The target is the Gsl1937 protein from Gloeobacter.

Target sequence: MTDIPVSQSAIAEWMKAYIGDFLNVDAQQVDVQTDFERFGLDSAIVVSLISELEEWLELELSPALLFEYPTIDSMAEHLYHQKRQAALTQPVQP

Starting nanobody binder, numbered sequentially along the chain: QVQLQESGGGLVQAGGSLRLSCAASGNLSGVVRMGWYRQAPGKEREFVASISLFGNTNYADSVKGRFTISRDNAKNTVYLQMNSLKPEDTAVYYCAVEKYELYDDGGGTTYWGQGTQVTVSS

Backbone model:
């Protein structure tokens, strides 16, 4: 069994960069404990965010996750565990 | 593995124009920004322009109003239109991509092209 390297903080930092870019503010100004609803993301941006995460993490994700894990911090933790779980059940792909 | 291929450099007279292109290939998942830097002989590499995923552009003060960065998302290509060129714009221009890797804790990694020479004669 081979672990795929993944970092919870890398996921959080990417999401800060993505949302900061959308808001046109520095990524470090994006609070990881702020509910996603408070960033003013419209539904198209939510779908785009999830699509980018799906591609980057190579996972199947639902936009409903933003309601279940409503902050960057909680989402990053969930995605980290989901990615590790998927790696434990699948062969490593080059 | 991100590969960056620059083109469009050359020799031009002051007041002229050039258009640089940078085609990105390889694994581009996690990319958040593309841009251009330049390095003149004996000087440090300096920021020129960047464009984000959402199309937010930033320019060095020295090029504002003369240079325009744009992006073709379908081709993963960024362009730098350089107008009203001056001898002080002479430099090697480097394409740069900022990308987050899944295993990095410290933020994004910058990937660089090999550079393309721009020479502006007076």
């Amino acid at each position: 069994m081979t672990d795929i390297p993944v970092s919870q903080s890398a996921i959080a930092e990417w999401m800060k960069a993505y949302i900061g870019d959308f808001l046109n503010v520095d990524a470090q100004q994006v609070d990881v404990q702020t509910d996603f609803e408070r960033f003013g993301l419209d539904s198209a941006i939510v779908v785009s965010l999830i699509s980018e995460l799906e591609e980057w993490l190579e996972l199947e994700l639902s936009p409903a996750l933003l309601f279940e894990y409503p902050t960057i911090d909680s989402m990053a933790e969930h995605l980290y565990h989901q990615k590790r779980q998927a790696a434990l059940t699948q062969p490593v792909q080059p | 593995q991100v590969q960056l291929q620059e083109s469009g450099g050359g020799l031009v007279q002051a007041g002229g124009s050039l258009r640089l292109s940078c085609a990105a290939s390889g694994n581009l998942s996690g990319v958040v920004r593309m841009g251009w830097y330049r390095q003149a002989p004996g000087k440090e590499r300096e920021f020129v322009a960047s464009i984000s995923l959402f199309g937010n552009t930033n320019y060095a003060d020295s090029v504002k109003g003369r240079f325009t960065i744009s992006r073709d998302n379908a081709k993963n290509t960024v362009y730098l239109q350089m107008n009203s060129l001056k001898p002080e714009d002479t430099a090697v221009y480097y394409c740069a991509v900022e990308k987050y890797e899944l295993y990095d804790d410290g933020g994004g990694t910058t990937y660089w092209g090999q550079g393309t020479q721009v020479t502006v004669s007076s």

All structures here are computed, and every effect on binding is a prediction rather than a measurement.

The first mutant, N56→R, may make the binder bind less strongly than the starting design, which is the running best. In the binder's CDR2 loop, N56 hydrogen-bonds to both the side chain and the backbone of target D21 and rests against target N24. Arginine trades these for a hydrogen bond to the backbone of target F22. A positive charge near an aspartate sounds attractive, but the short amide seems better matched to the distance.

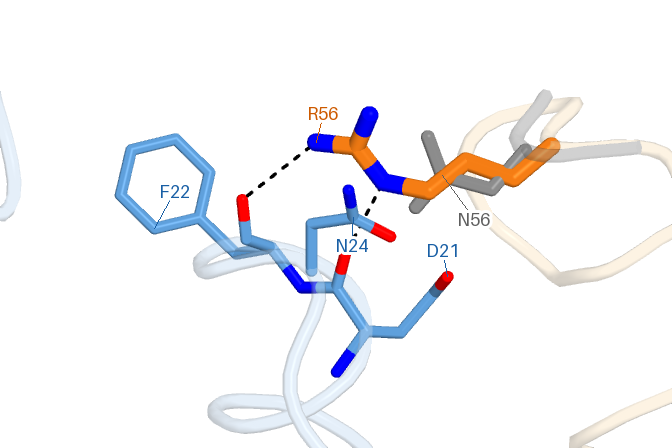
N56→R near target D21, F22 and N24, with the old side chain in gray, the new one in orange and target residues in blue. Each close-up shows one of several predicted models, with close polar atoms joined by dashes; the description keeps to bonds found in a majority of the models.

The predicted consequence of L53→R is weakened binding. Binder L53, also in CDR2, lies against target Y18 and makes a backbone hydrogen bond to target D21. Arginine still meets Y18 and adds salt bridges to target D21 and E52, while binder V32 gains contact with target A17. The backbone bond disappears, however. Exposed salt bridges often return little, because the charges must shed water to pair, and these apparently do not make up for the loss.

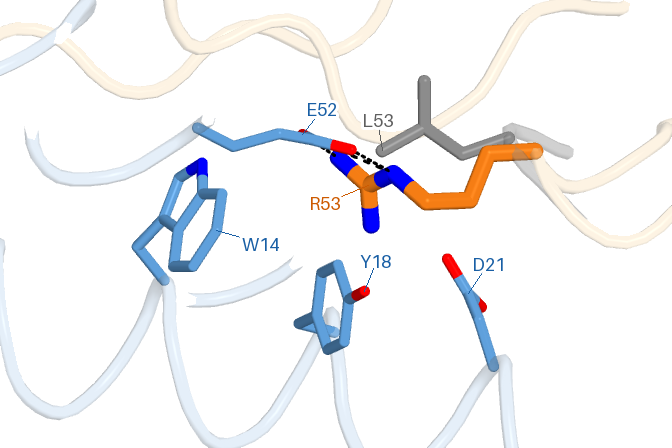
L53→R with target W14, Y18, D21 and E52.

For modelled engagement of the target, L53→I is a loss. Isoleucine is as large and as hydrophobic as leucine, and it keeps the contact with target Y18, yet the backbone bond to target D21 goes again. Isoleucine branches right beside the main chain, which may make that bond's geometry harder to reach.

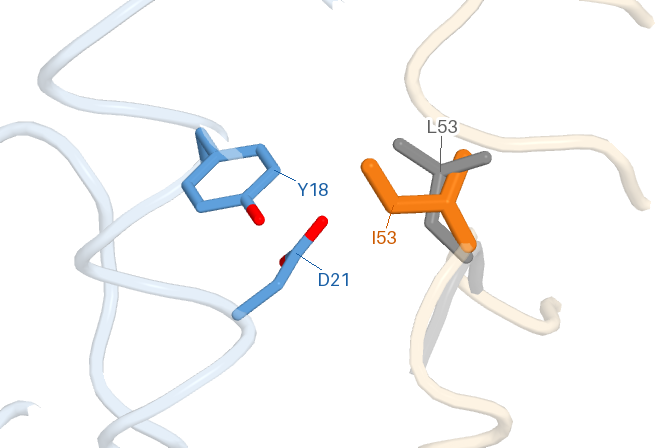
L53→I with target Y18 and D21.

My read on L53→V is a probable drop in predicted affinity. Valine, smaller but branched in the same place, also touches target Y18 without bonding to target D21. Arginine, isoleucine and valine share that missing bond, which suggests that leucine matters for how it seats the backbone as well as for its greasy surface. The running best keeps L53.

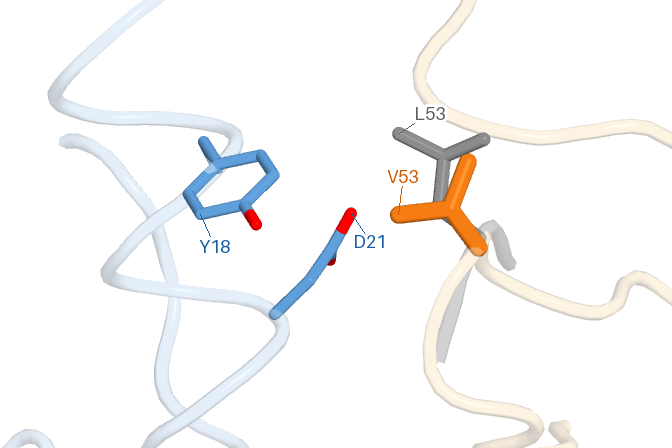
L53→V with target Y18 and D21.

Y100→L may leave the binder with a weaker predicted hold than the running best. In the binder's CDR3 loop, Y100 spreads across target E13, W14, A17 and W56 and makes a backbone hydrogen bond to W56. Leucine reaches only E13 and W14, and binder D105 also loses its hydrogen bond to target S7. Hydrophobicity alone seems insufficient on a patch that a broad, flat ring can span.

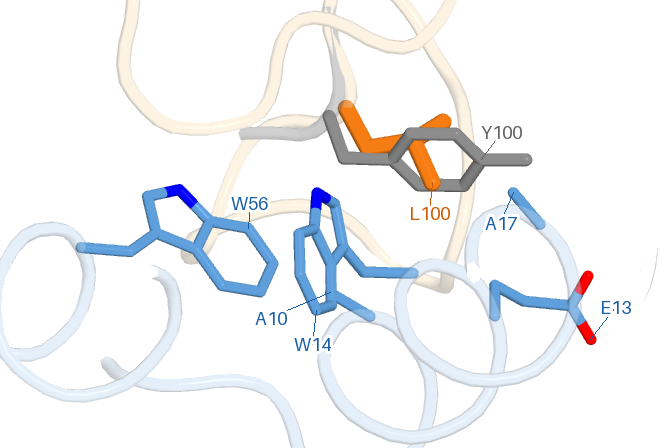
Y100→L with target A10, E13, W14, A17 and W56.

The computed consequence of Y100→K is weaker binding. Of tyrosine's partners on the target, lysine retains only W14, and it forms no salt bridge with the nearby E13. A thin, flexible chain covers this largely nonpolar patch poorly, so the likely explanation is lost coverage, as with leucine. Y100 stays.

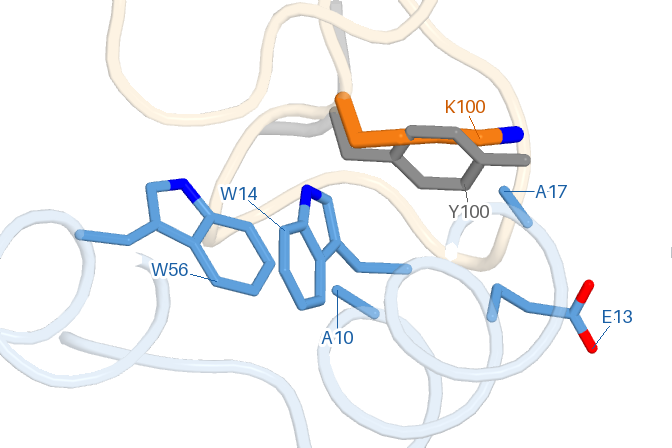
Y100→K with target A10, E13, W14, A17 and W56.

The outcome of F54→T is a decline in predicted engagement. Binder F54, in CDR2, nestles among target Y18, D21, F22 and I45 and makes a backbone hydrogen bond to D21. Threonine keeps that bond and adds another to D21, but no longer reaches Y18, F22 or I45. The extra polar contact appears to be worth less than burying a ring among aromatic and aliphatic side chains.

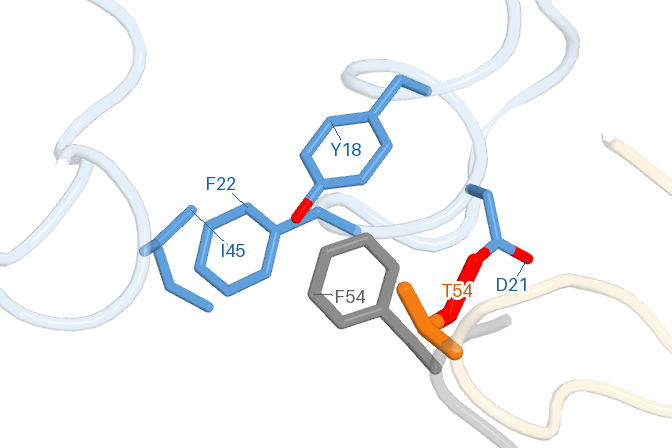
F54→T with target Y18, D21, F22 and I45.

I read S29→F + L53→W + N56→Y as a large fall in predicted affinity. Binder S29, in CDR1, sits against target E55 and W56, while binder L53 and N56 hold target D21. With bulky aromatics at all these positions, the mutant has no reliably predicted placement on the target, so its contacts cannot be interpreted. Crowding is plausible, but the blame cannot be assigned to any one edit.

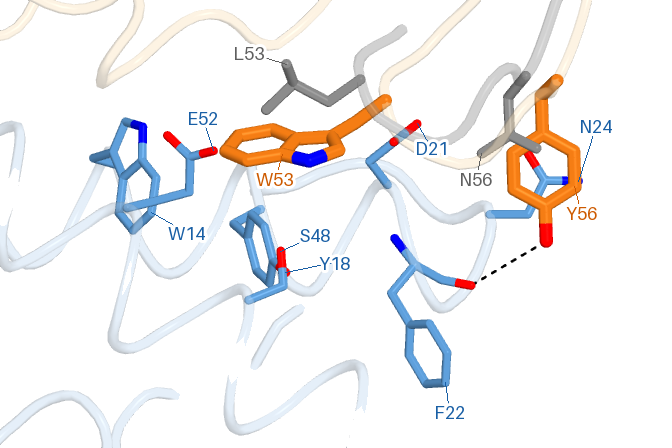
The L53→W and N56→Y edits with target W14, Y18, D21, F22, N24, S48 and E52.

S29→G is predicted to make the binder bind more tightly than the running best. Where serine presses against target E55 and W56, glycine only grazes W56, so added contact at this position cannot explain the gain. Removing the side chain may relieve a tight fit, or glycine may let CDR1 adopt a backbone shape that other residues find costly. This mutant becomes the running best.

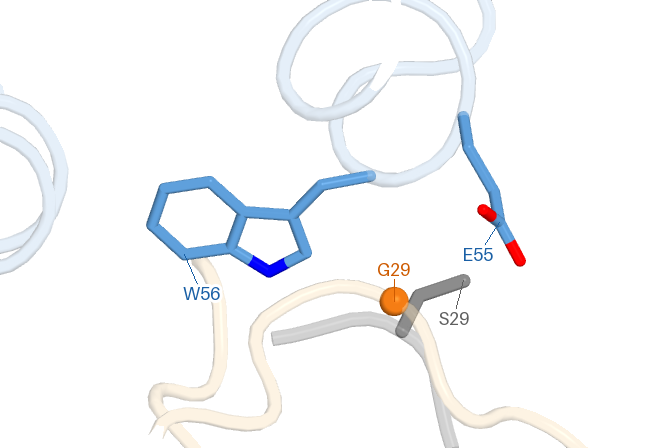
S29→G with target E55 and W56.

The modelled consequence of G30→L + Y100→M + D104→N is greatly weakened binding. In the running best, binder G30 brushes target W14 and W56, Y100 covers both tryptophans and target E13, and binder D104 makes a backbone hydrogen bond to target S7. The mutant's position on the target is too uncertain to yield new contacts. Losing the ring at 100 fits the earlier results there, but the other edits could contribute just as much.

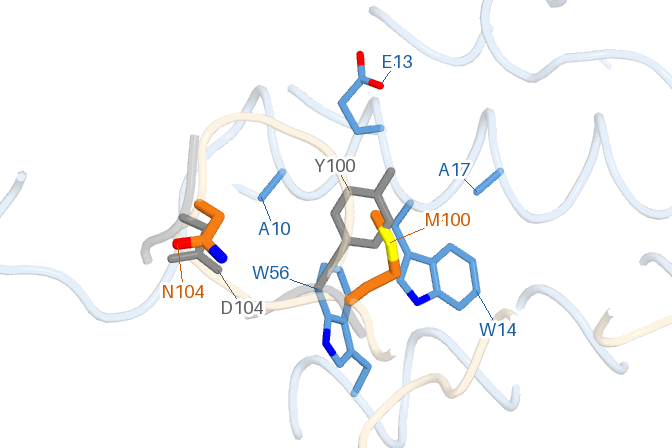
The Y100→M and D104→N edits with target A10, E13, W14, A17 and W56.

N58→K brings essentially no change in computed engagement. Neither asparagine nor lysine at this binder CDR2 position makes lasting contact with the target, so the new charge has no evident partner. Binder L102 loses its contact with target V6, apparently at little cost. The running best keeps N58.

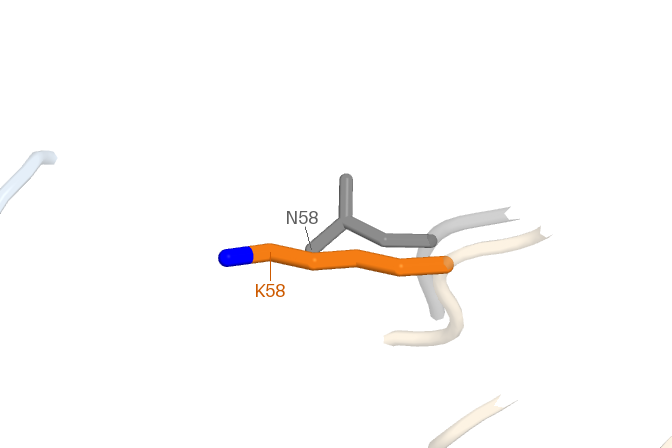
N58→K, with no target residue close enough to be drawn.

My read on G29→L is a steep loss in predicted affinity. Leucine restores the contact with target E55 and W56 that serine had and glycine largely gave up. At binder position 29, glycine now ranks above serine, and leucine far below glycine. That pattern suggests a need for room or backbone freedom, and it shows that touching more of the target does not always help. G29 stays.

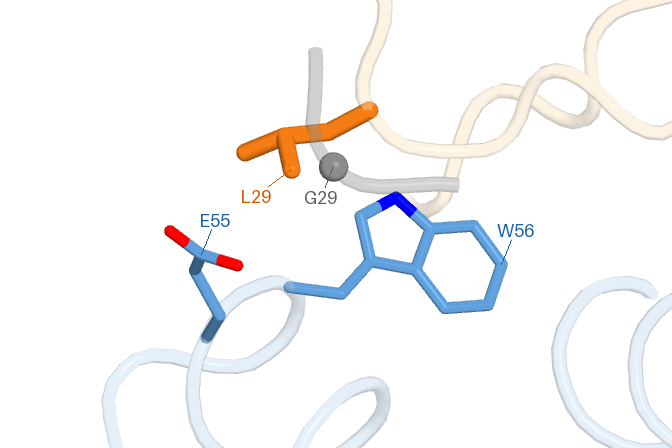
G29→L with target E55 and W56.

G108→L may strengthen predicted binding relative to the running best. This CDR3 position makes no persistent contact with the target as either residue, but contacts shift elsewhere. Binder V31 gains a backbone hydrogen bond to target W14, binder L102 reaches target I11, and binder Y103 moves from target P5 to V6. Binder Y100 loses its backbone bond to target W56, so that bond seems dispensable here. Replacing a flexible glycine may reshape or steady the loop, though this is only an inference. The mutant becomes the running best.

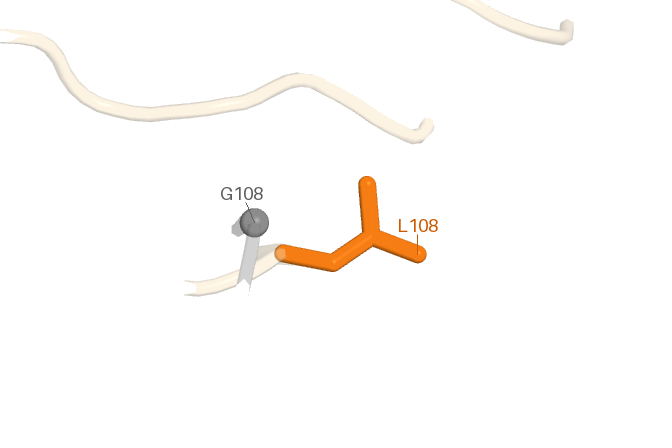
G108→L, with no target residue close enough to be drawn.

The expected consequence of D105→S is preserved binding. Although binder D105 hydrogen-bonds to target S7 in the starting design, in the running best it only skims target S7 and S9, and serine does the same. The negative charge seems to contribute little at this edge of the interface. The edit is not carried forward.

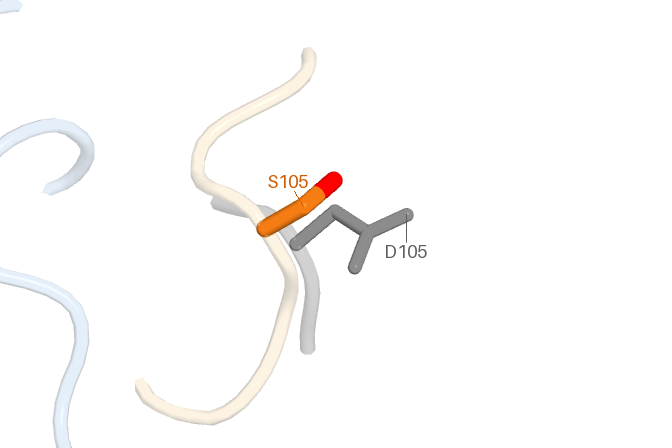
D105→S, with no target residue close enough to be drawn.

For predicted engagement, L102→I makes no real difference. At this binder CDR3 position, either side chain fits against target V6, I11, W56 and L57, and the main chain hydrogen-bonds to the backbone of target S7. Elsewhere, the backbone bond from binder Y100 to target W56 returns as that from binder V31 to target W14 goes. The swap that disrupts a backbone bond at position 53 leaves this one intact, so how conservative an edit is depends on its site. The running best keeps L102.

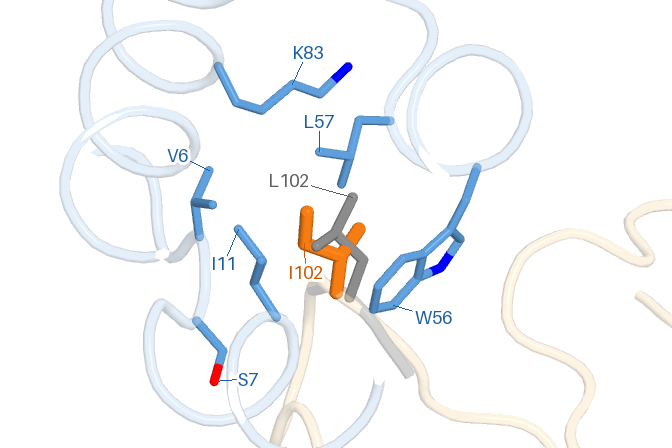
L102→I with target V6, S7, I11, W56, L57 and K83.

I read N58→K + L102→I + T109→Y as a probable gain in predicted affinity. Binder positions 58 and 109, the latter in CDR3, make no sustained contact with the target before or after. Binder I102 keeps the backbone bond to target S7 and still meets target W56 and L57, but no longer V6 or I11. Binder Y100 regains its backbone bond to target W56, while binder V31 loses its bond to target W14 and binder V32 leaves target A17.

These contacts do not explain the gain. N58→K and L102→I are each neutral alone, which makes T109→Y tempting to credit, but it is never tested by itself and the edits may act together. All are carried forward.

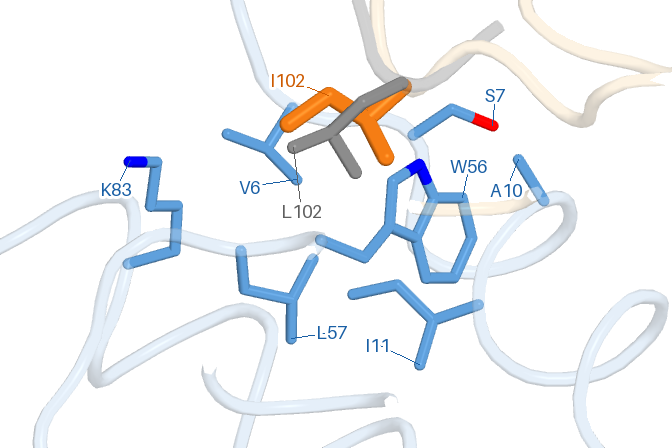
The L102→I edit of this mutant with target V6, S7, A10, I11, W56, L57 and K83.

This last mutant is the best design overall, carrying S29→G + N58→K + L102→I + G108→L + T109→Y. Its interface is modelled with confidence, and it is predicted to bind far better than the starting design.

Final sequence: QVQLQESGGGLVQAGGSLRLSCAASGNLGGVVRMGWYRQAPGKEREFVASISLFGNTKYADSVKGRFTISRDNAKNTVYLQMNSLKPEDTAVYYCAVEKYEIYDDGGLYTYWGQGTQVTVSS

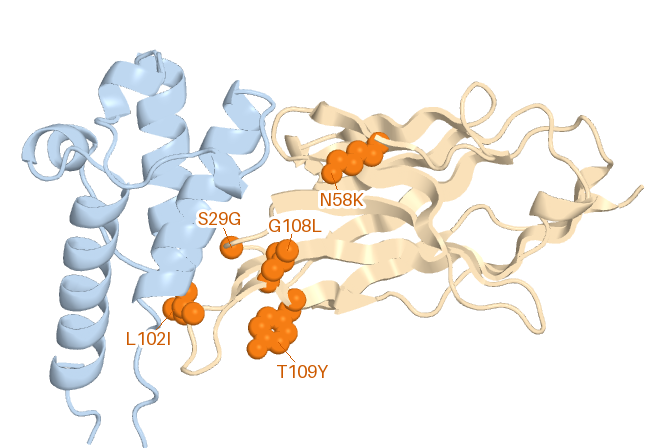
The whole final complex, with the target in pale blue, the binder in pale orange and side chains that differ from the start as orange spheres.

The predictions favor a binder that holds this target with CDR2 and CDR3. In CDR2, binder S52, L53, F54 and N56 all hydrogen-bond to target D21. The favored side chains are leucine at 53 against target Y18, an aromatic ring at 54 among target Y18, F22 and I45, and a short amide at 56. In CDR3, the predictions favor tyrosine at 100 across target E13, W14, A17 and W56, and either leucine or isoleucine at 102 against target W56 and L57. Binder 102 and 104 pair backbone to backbone with target S7 and P5, while binder Y103 rests on target I4.

Beyond these anchors, the predictions favor glycine at binder position 29 and leucine over glycine at 108, which appears to act indirectly, and they tolerate the edits tried at 58 and 105. They argue against bulk at 29, branching beside the backbone at 53, arginine at 53 or 56 despite the acidic target residues nearby, and trading the rings at 54 or 100 for nonaromatic side chains.